Scientist: How does a small helical protein grip a surface that mixes tyrosines, aliphatic side chains and exposed backbone with many arginines? That is the problem at this site on a PadR-type transcription regulator N-terminal domain-containing protein.

The target sequence is MVSSAPFRMTEQAYLVLLALSGEPLHGYAVIRSVRDLSGGRTRLGAGTLYGNLDRLVAAGLVEPTGEEVVDGRLRRYYRATDDGRRAARAETLRLAELAERARRSLSRGAGRGAADGLAGSGA

The starting binder, 92 residues long, is SDKKEIIEKILEALLDSAEEELDKIMDLLDDKDIKDKDNKEILEMLKELYEKVEEAIKFFKENNLDPKYLKIAEFLKFFIEVAMDEVEKDKQ

The predicted pose of the binder on its target:
Amino acid sequence: MVSSAPFRMTEQAYLVLLALSGEPLHGYAVIRSVRDLSGGRTRLGAGTLYGNLDRLVAAGLVEPTGEEVVDGRLRRYYRATDDGRRAARAETLRLAELAERARRSLSRGAGRGAADGLAGSGA
Amino acid sequence: SDKKEIIEKILEALLDSAEEELDKIMDLLDDKDIKDKDNKEILEMLKELYEKVEEAIKFFKENNLDPKYLKIAEFLKFFIEVAMDEVEKDKQ
Repeated sequence: MVSSAPFRMTEQAYLVLLALSGEPLHGYAVIRSVRDLSGGRTRLGAGTLYGNLDRLVAAGLVEPTGEEVVDGRLRRYYRATDDGRRAARAETLRLAELAERARRSLSRGAGRGAADGLAGSGA
Repeated sequence: SDKKEIIEKILEALLDSAEEELDKIMDLLDDKDIKDKDNKEILEMLKELYEKVEEAIKFFKENNLDPKYLKIAEFLKFFIEVAMDEVEKDKQ
């Protein structure tokens, strides 16, 4: 009997995971990275970030990398695990394939309609 | 009991309010159109918010409330500490 639900990759979780796939980041830096990665469209709140980090850690895709003292204050950093980086790459490929199918569908619809109307009198 | 549940609801509302206020402050910090001349006011807002979160942490510990609230509050505390450091560095 399966005892746990599988992790679900949401857009927010994907962006957080992608932000952490490079160097380790603390929470404030993650929020800024997600904003940059999304072209300004996604601005996580601190609580929403916590929820995504909690889920990603529970799924084994992100881990705390340790705590460092910076200017006398403790900072907590996170990074993607090997599983996390693999999941990010898989999701990136899935999105790229979806985007390509969508681009072709939208181009075929527009071009097919116009071409059919114009070509009806040819030779 | 009813008292513990009431206390948890009040403290959860406090944390939600602190999160909302922090999100507004982060929007100000990320908006490059806003002058850095307001950094003194932003730092004071962050300090007041930090004190609210510290008080919530104390209250959660003293009342042995659900650990998930303490984890959220501690995350917010660390987040606010970084934000204050960023504002102080940019002030110079």

Colleague: The binder meets it with its first and third helices. Every structure and binding outcome here is computed rather than measured. Each variant is compared with the template, meaning the best design so far.

Scientist: Binder V82 rests against target H26, Y28 and R75, and binder K89 sits near that same positive arginine. Good or bad for binding: V82→I + K89→P?

Colleague: Bad, by prediction, and the complex can no longer be placed reliably. Isoleucine may crowd the site, or proline may disturb the helix end, but their effects can't be separated.

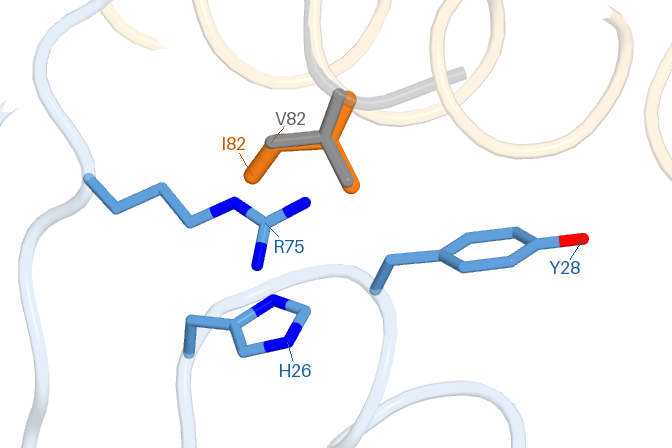
V82→I beside target H26, Y28 and R75, with the old side chain gray, the new one orange and target residues blue. Dashes in these pictures mark polar contacts in a single prediction; a bond that most other predictions lack is treated as absent in the text.

Scientist: Binder E81 lies against target R73, with a backbone hydrogen bond to it. Does E81→R bind more tightly or more loosely than the template?

Colleague: More loosely, the prediction says, with no trustworthy binding geometry. A positive charge beside R73 is probably repelled.

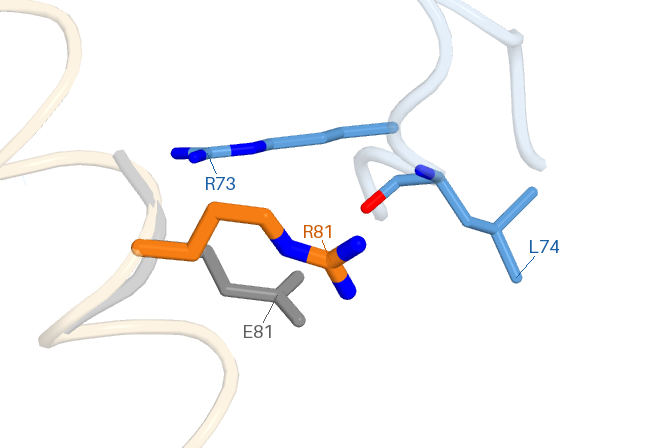
E81→R laid onto the earlier design's pose, near target R73 and L74.

Scientist: Binder L29 only grazes target Y28. Would binding be better or worse after L29→A?

Colleague: Worse, apparently, and the modelled placement is uncertain. So faint a contact doesn't explain that; the leucine may support the binder's own fold.

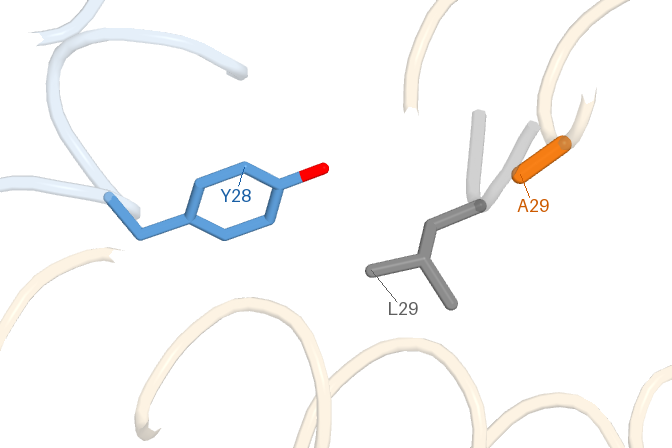
L29→A near target Y28.

Scientist: Binder F78 leans on L74 and R76 in a target strand. Does F78→E improve recognition?

Colleague: Yes, predicted recognition improves greatly, and this becomes the template. E78 forms a salt bridge with R76 and a hydrogen bond to its backbone, which likely suits this polar strand better than a ring does. Binder E19 also takes over from D23 in touching target G45 and bonding to the A46 backbone.

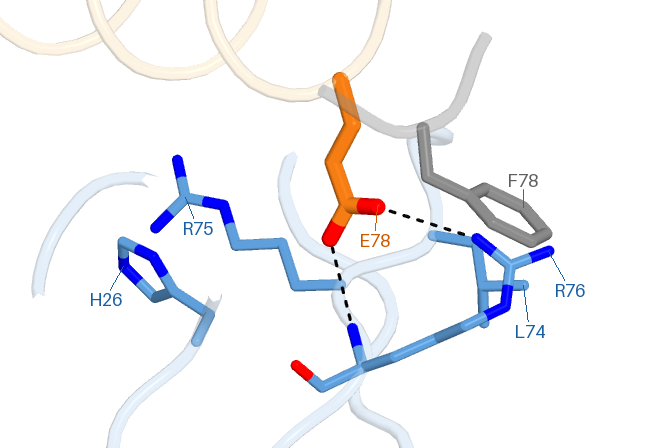
F78→E with target H26, L74, R75 and R76.

Scientist: Binder E19 now nestles against target G45 and A46, hydrogen-bonding to the backbone of A46 and G47. Is E19→P good or bad?

Colleague: Very bad in the prediction, which finds no dependable arrangement. Proline can't reproduce those side-chain hydrogen bonds, and it probably distorts the first helix too.

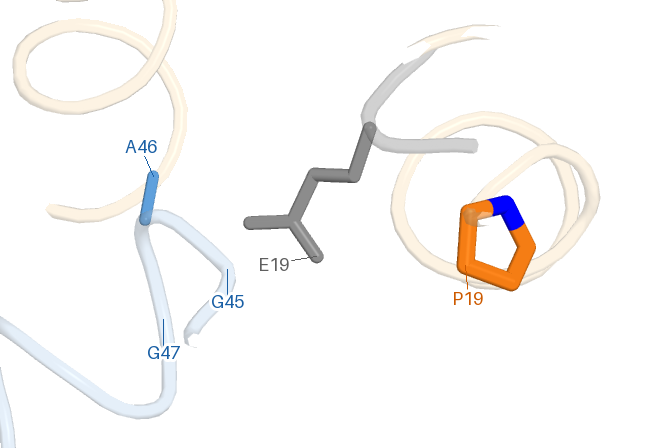
E19→P laid onto the earlier design's pose, by target G45, A46 and G47.

Scientist: Binder K71 lies along target Y50. Tighter or looser with K71→R?

Colleague: Looser, as modelled. R71 keeps that contact and adds a hydrogen bond to Y50, but among other shifts, binder E19 loses its hold on target A46, and binder D23 its salt bridge to target R35. Those losses may outweigh the gains.

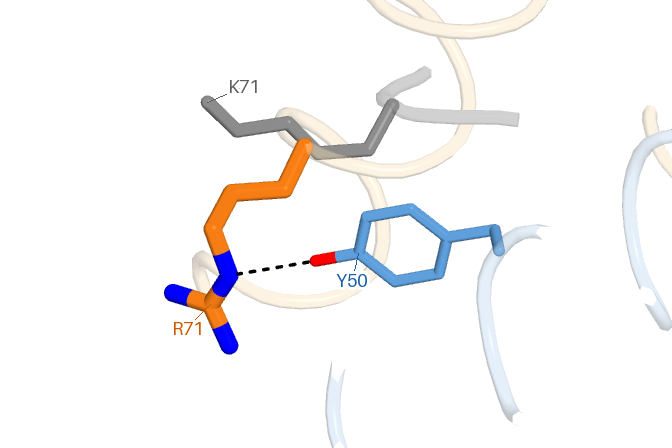
K71→R against target Y50.

Scientist: Binder F79 sits among target G27, Y28, I31, A46 and L49. Better or worse after F79→L?

Colleague: Better, by prediction, so it joins E78 in the template. L79 keeps those neighbors except L49, while binder I72 leaves target A46. The contacts alone don't explain the gain; perhaps a smaller hydrophobic side chain seats more comfortably.

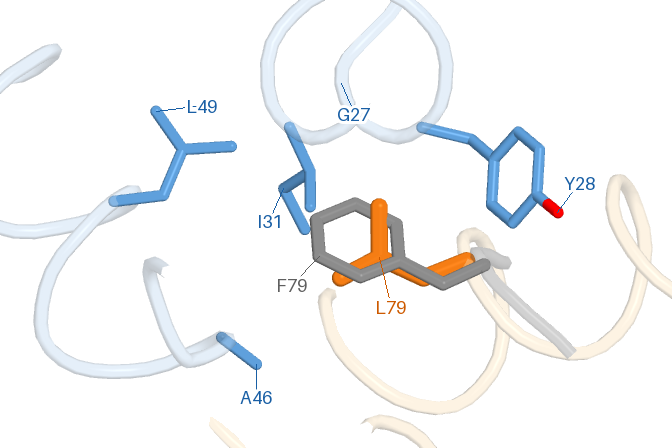
F79→L among target G27, Y28, I31, A46 and L49.

Scientist: Binder E78 touches target R75 and bonds to R76, while binder E81 rests on target R73. Is recognition improved by E78→P + E81→L?

Colleague: No, predicted recognition worsens. L81 touches R73 and L74, and P78 touches R76, but without the salt bridge or hydrogen bond. That loss and a mid-helix proline are plausible causes, though neither replacement is tested alone.

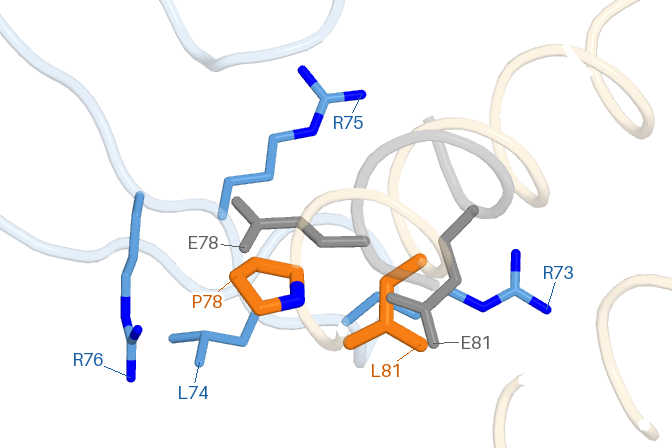
E78→P + E81→L along target R73, L74, R75 and R76.

Scientist: What about E81→T alone, at that contact with target R73: good or bad?

Colleague: Neither, in the prediction, so the template stands. T81 still meets R73. This position seems not to need a negative charge, even though arginine fares poorly there.

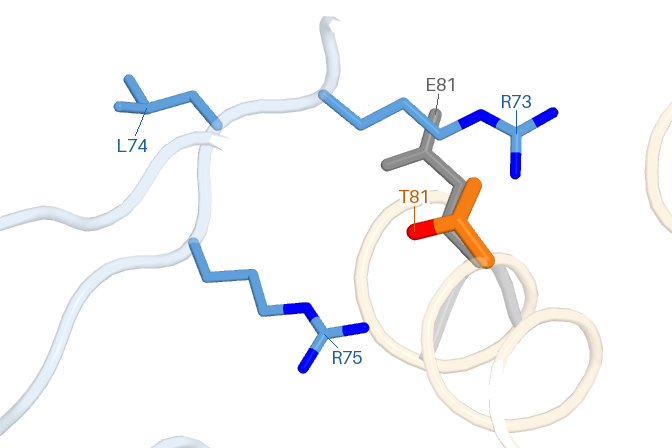
E81→T near target R73, L74 and R75.

Scientist: Binder M26 contacts target Y28, I31 and R35, and binder D27 forms salt bridges with target R35 and R43. Does M26→P + D27→E tighten or loosen binding?

Colleague: It is predicted to loosen it greatly. E27 keeps the salt bridges, but P26 reaches only Y28, and binder L79 loses target I31. I suspect the proline, which removes hydrophobic bulk and strains a helix, but the pairing leaves that unproven.

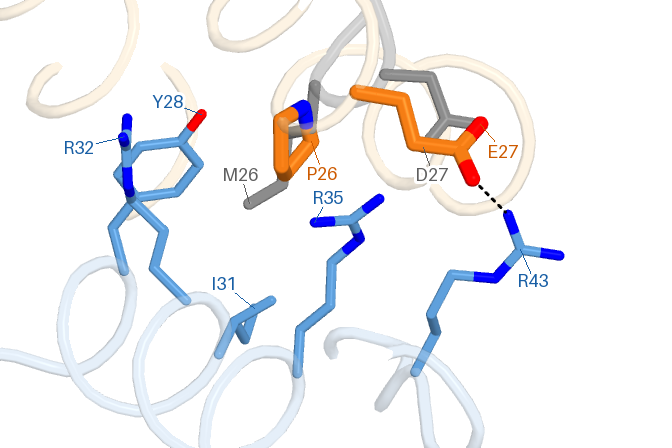
M26→P + D27→E facing target Y28, I31, R32, R35 and R43.

Scientist: Binder D30 pairs its charge with target R32 and R35. Would binding be better or worse with D30→G?

Colleague: The model says worse. G30 merely brushes R35, and binder D23 loses its salt bridge to target R43. The missing carboxylate likely matters, and glycine may also weaken the helix.

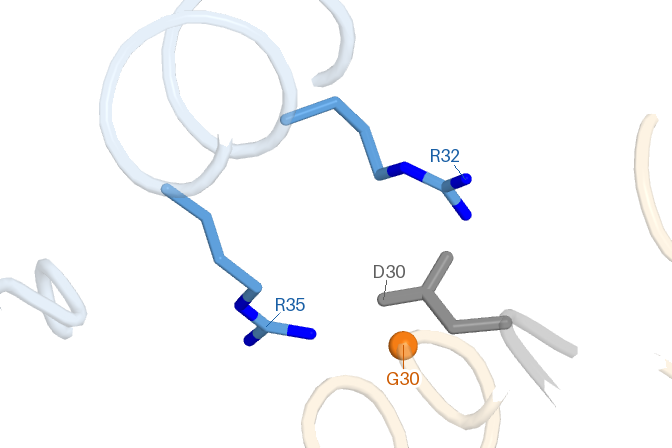
D30→G beside target R32 and R35.

Scientist: Binder A83 touches target Y28. Does A83→I help recognition?

Colleague: No, predicted recognition is about the same, and alanine stays. I83 touches the same tyrosine, so the extra bulk seems to be tolerated without adding anything useful.

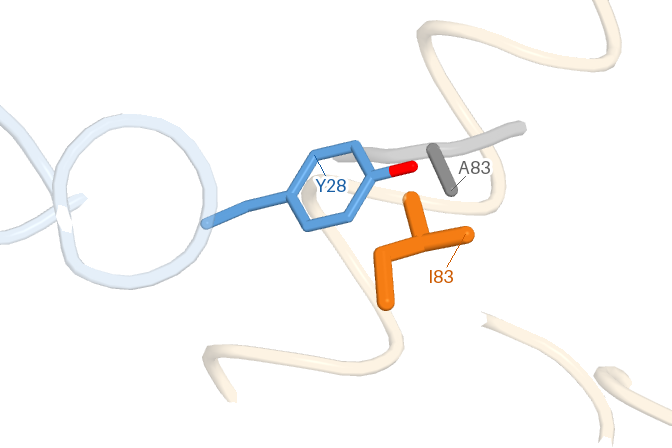
A83→I against target Y28.

Scientist: Binder E81 rests on target R73. Binder D85 makes salt bridges to target R73 and R75 but lies near the negative target D71. Good or bad: E81→G + D85→T?

Colleague: Good, by prediction, and both enter the template. G81 hardly reaches R73, while T85 hydrogen-bonds to it. Binder M84 now meets R73 too, and binder E78 meets target L74, although binder E88 comes near D71. Smaller, neutral residues may let the helix settle against the strand and ease repulsion at position 85, but neither replacement can take the credit alone.

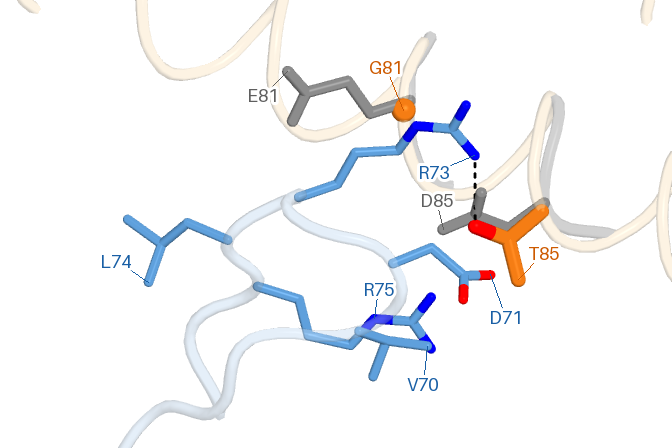
E81→G + D85→T near target V70, D71, R73, L74 and R75.

Scientist: Binder F59, in the second helix, has no lasting target contact, while binder I72 touches target G47 and Y50. Tighter or looser after F59→R + I72→Q?

Colleague: Neither; it is expected to bind about as well, so the template holds. R59 stays off the interface, and Q72 keeps Y50 but loses G47. Binder D23 replaces E19 at target G45 and A46, which may be an even trade.

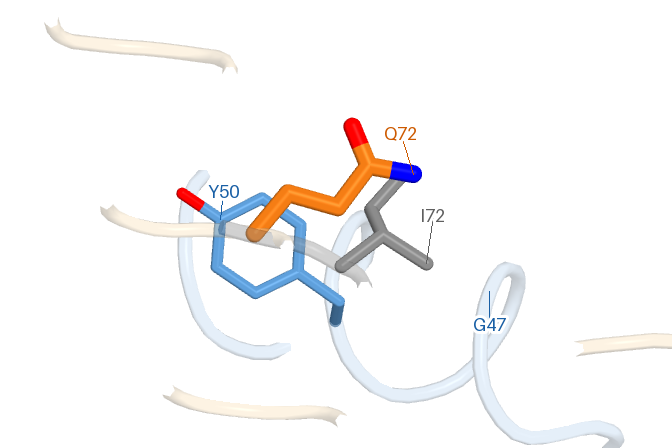
I72→Q beside target G47 and Y50.

Scientist: Binder K68 has no persistent contact with the target. Better or worse after K68→G?

Colleague: Neither, predicted binding is similar, and lysine stays. G68 makes no regular contact either, which probably explains the indifference.

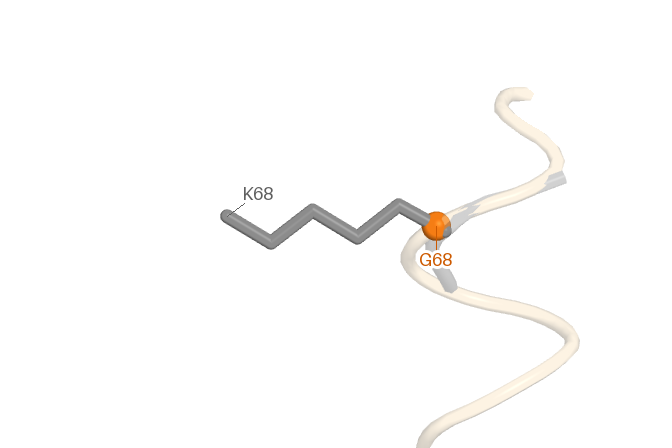
K68→G, with no target residue close enough to be drawn.

Scientist: Take I72→Q by itself, where the isoleucine touches target G47 and Y50. Does recognition improve?

Colleague: No, computed recognition is essentially unaffected, so I72 remains. Q72 again keeps only Y50. Glutamine's methylene groups can presumably lie against the ring well enough.

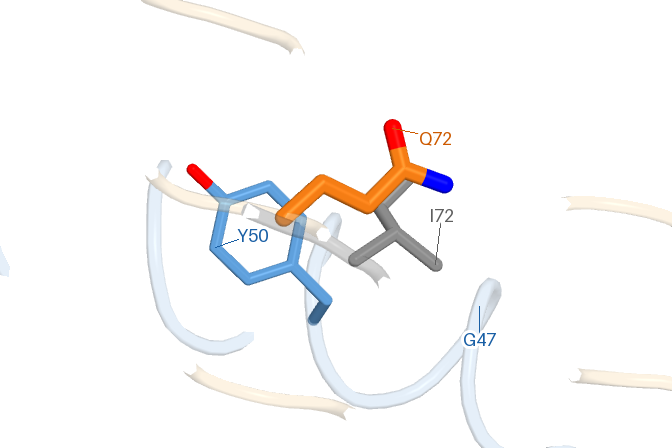
I72→Q on its own, with target G47 and Y50.

Scientist: Binder K37, in the second helix, makes no steady contact, and I72 still meets target G47 and Y50. Is K37→E + I72→Q good or bad?

Colleague: Neither, as predicted, and it isn't carried forward. E37 doesn't engage the target, and Q72 behaves as before. Making the binder more negative away from the interface apparently adds little here.

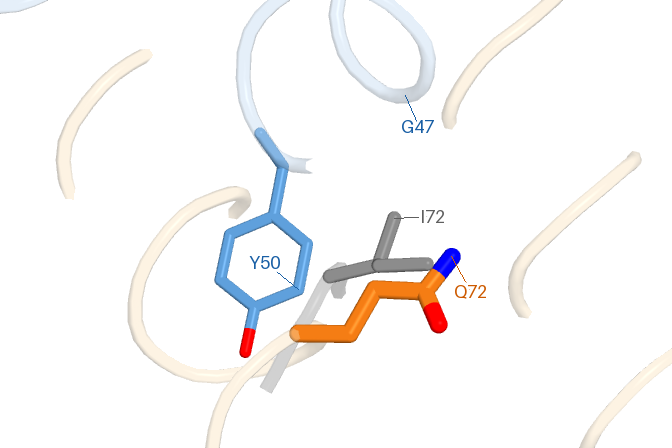
I72→Q in the variant with K37→E, near target G47 and Y50.

Scientist: Binder L79 fits among target G27, Y28, I31 and A46. Does L79→I bind more tightly or more loosely?

Colleague: About equally in the model, so leucine stays. I79 has the same neighbors, and binder E86 leans more on target Y28. Size may matter more than branching here, given leucine's advantage over phenylalanine.

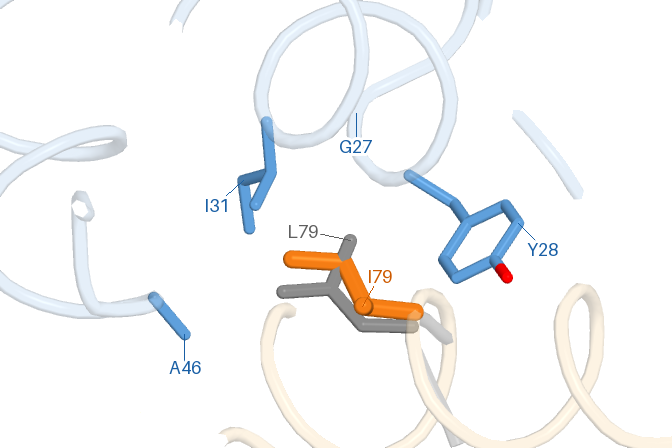
L79→I among target G27, Y28, I31 and A46.

Scientist: Binder E86 just skims target Y28. Better or worse with E86→D?

Colleague: Neither, it should be similar by prediction. D86 skims Y28 too, so shortening this marginal side chain seems to change little.

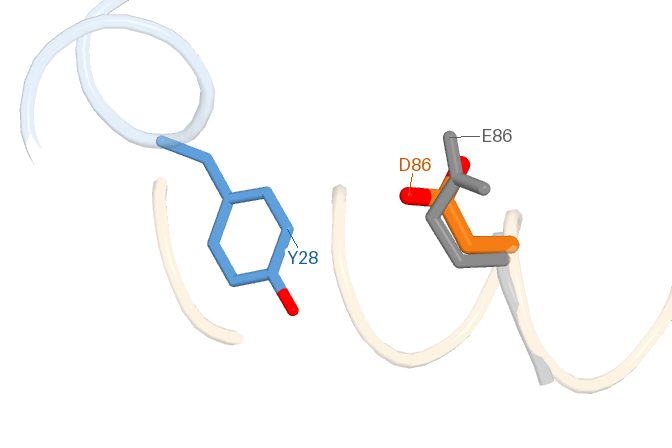
E86→D near target Y28.

Scientist: Which design comes out best overall?

Colleague: The one carrying F78→E + F79→L + E81→G + D85→T. It is predicted to bind far better than the start, with a confidently modelled interface.

Its sequence is SDKKEIIEKILEALLDSAEEELDKIMDLLDDKDIKDKDNKEILEMLKELYEKVEEAIKFFKENNLDPKYLKIAEFLKELIGVAMTEVEKDKQ

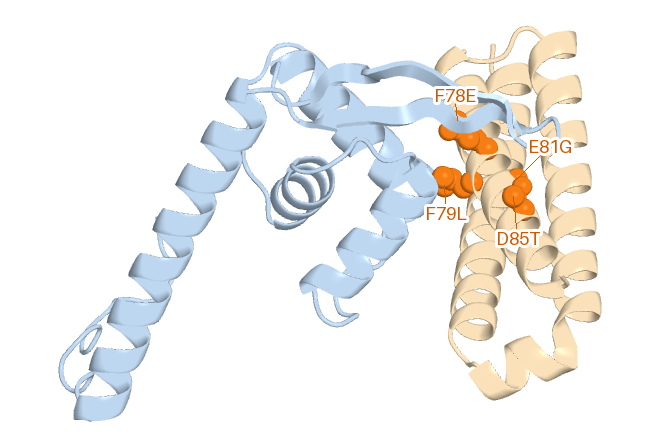
The whole final complex, with the target pale blue, the binder pale orange and side chains that differ from the start as orange spheres.

Scientist: So what does this target want from a binder?

Colleague: The predictions favor a hydrophobic center bordered by well-placed acids. Binder M26, L79 and V82 gather around target Y28, with leucine or isoleucine preferred at 79. Binder F75, never varied, covers target A46, L49, Y50 and L53.

Binder E78 gives the largest gain by engaging both the side chain and backbone of target R76. Binder E19 meets the backbone around target G47, while binder D23, D27 and D30 pair with the cluster of target R32, R35 and R43. Near target R73, the favored pair is small and neutral: binder G81 with T85.

Binder positions 37, 59, 68, 72, 83 and 86 tolerate the replacements tried. The predictions argue against arginine at 71 or 81, trimming L29 and removing the acid at 30. They also caution against proline in the contacting helices, since every variant containing a new one is predicted to bind worse.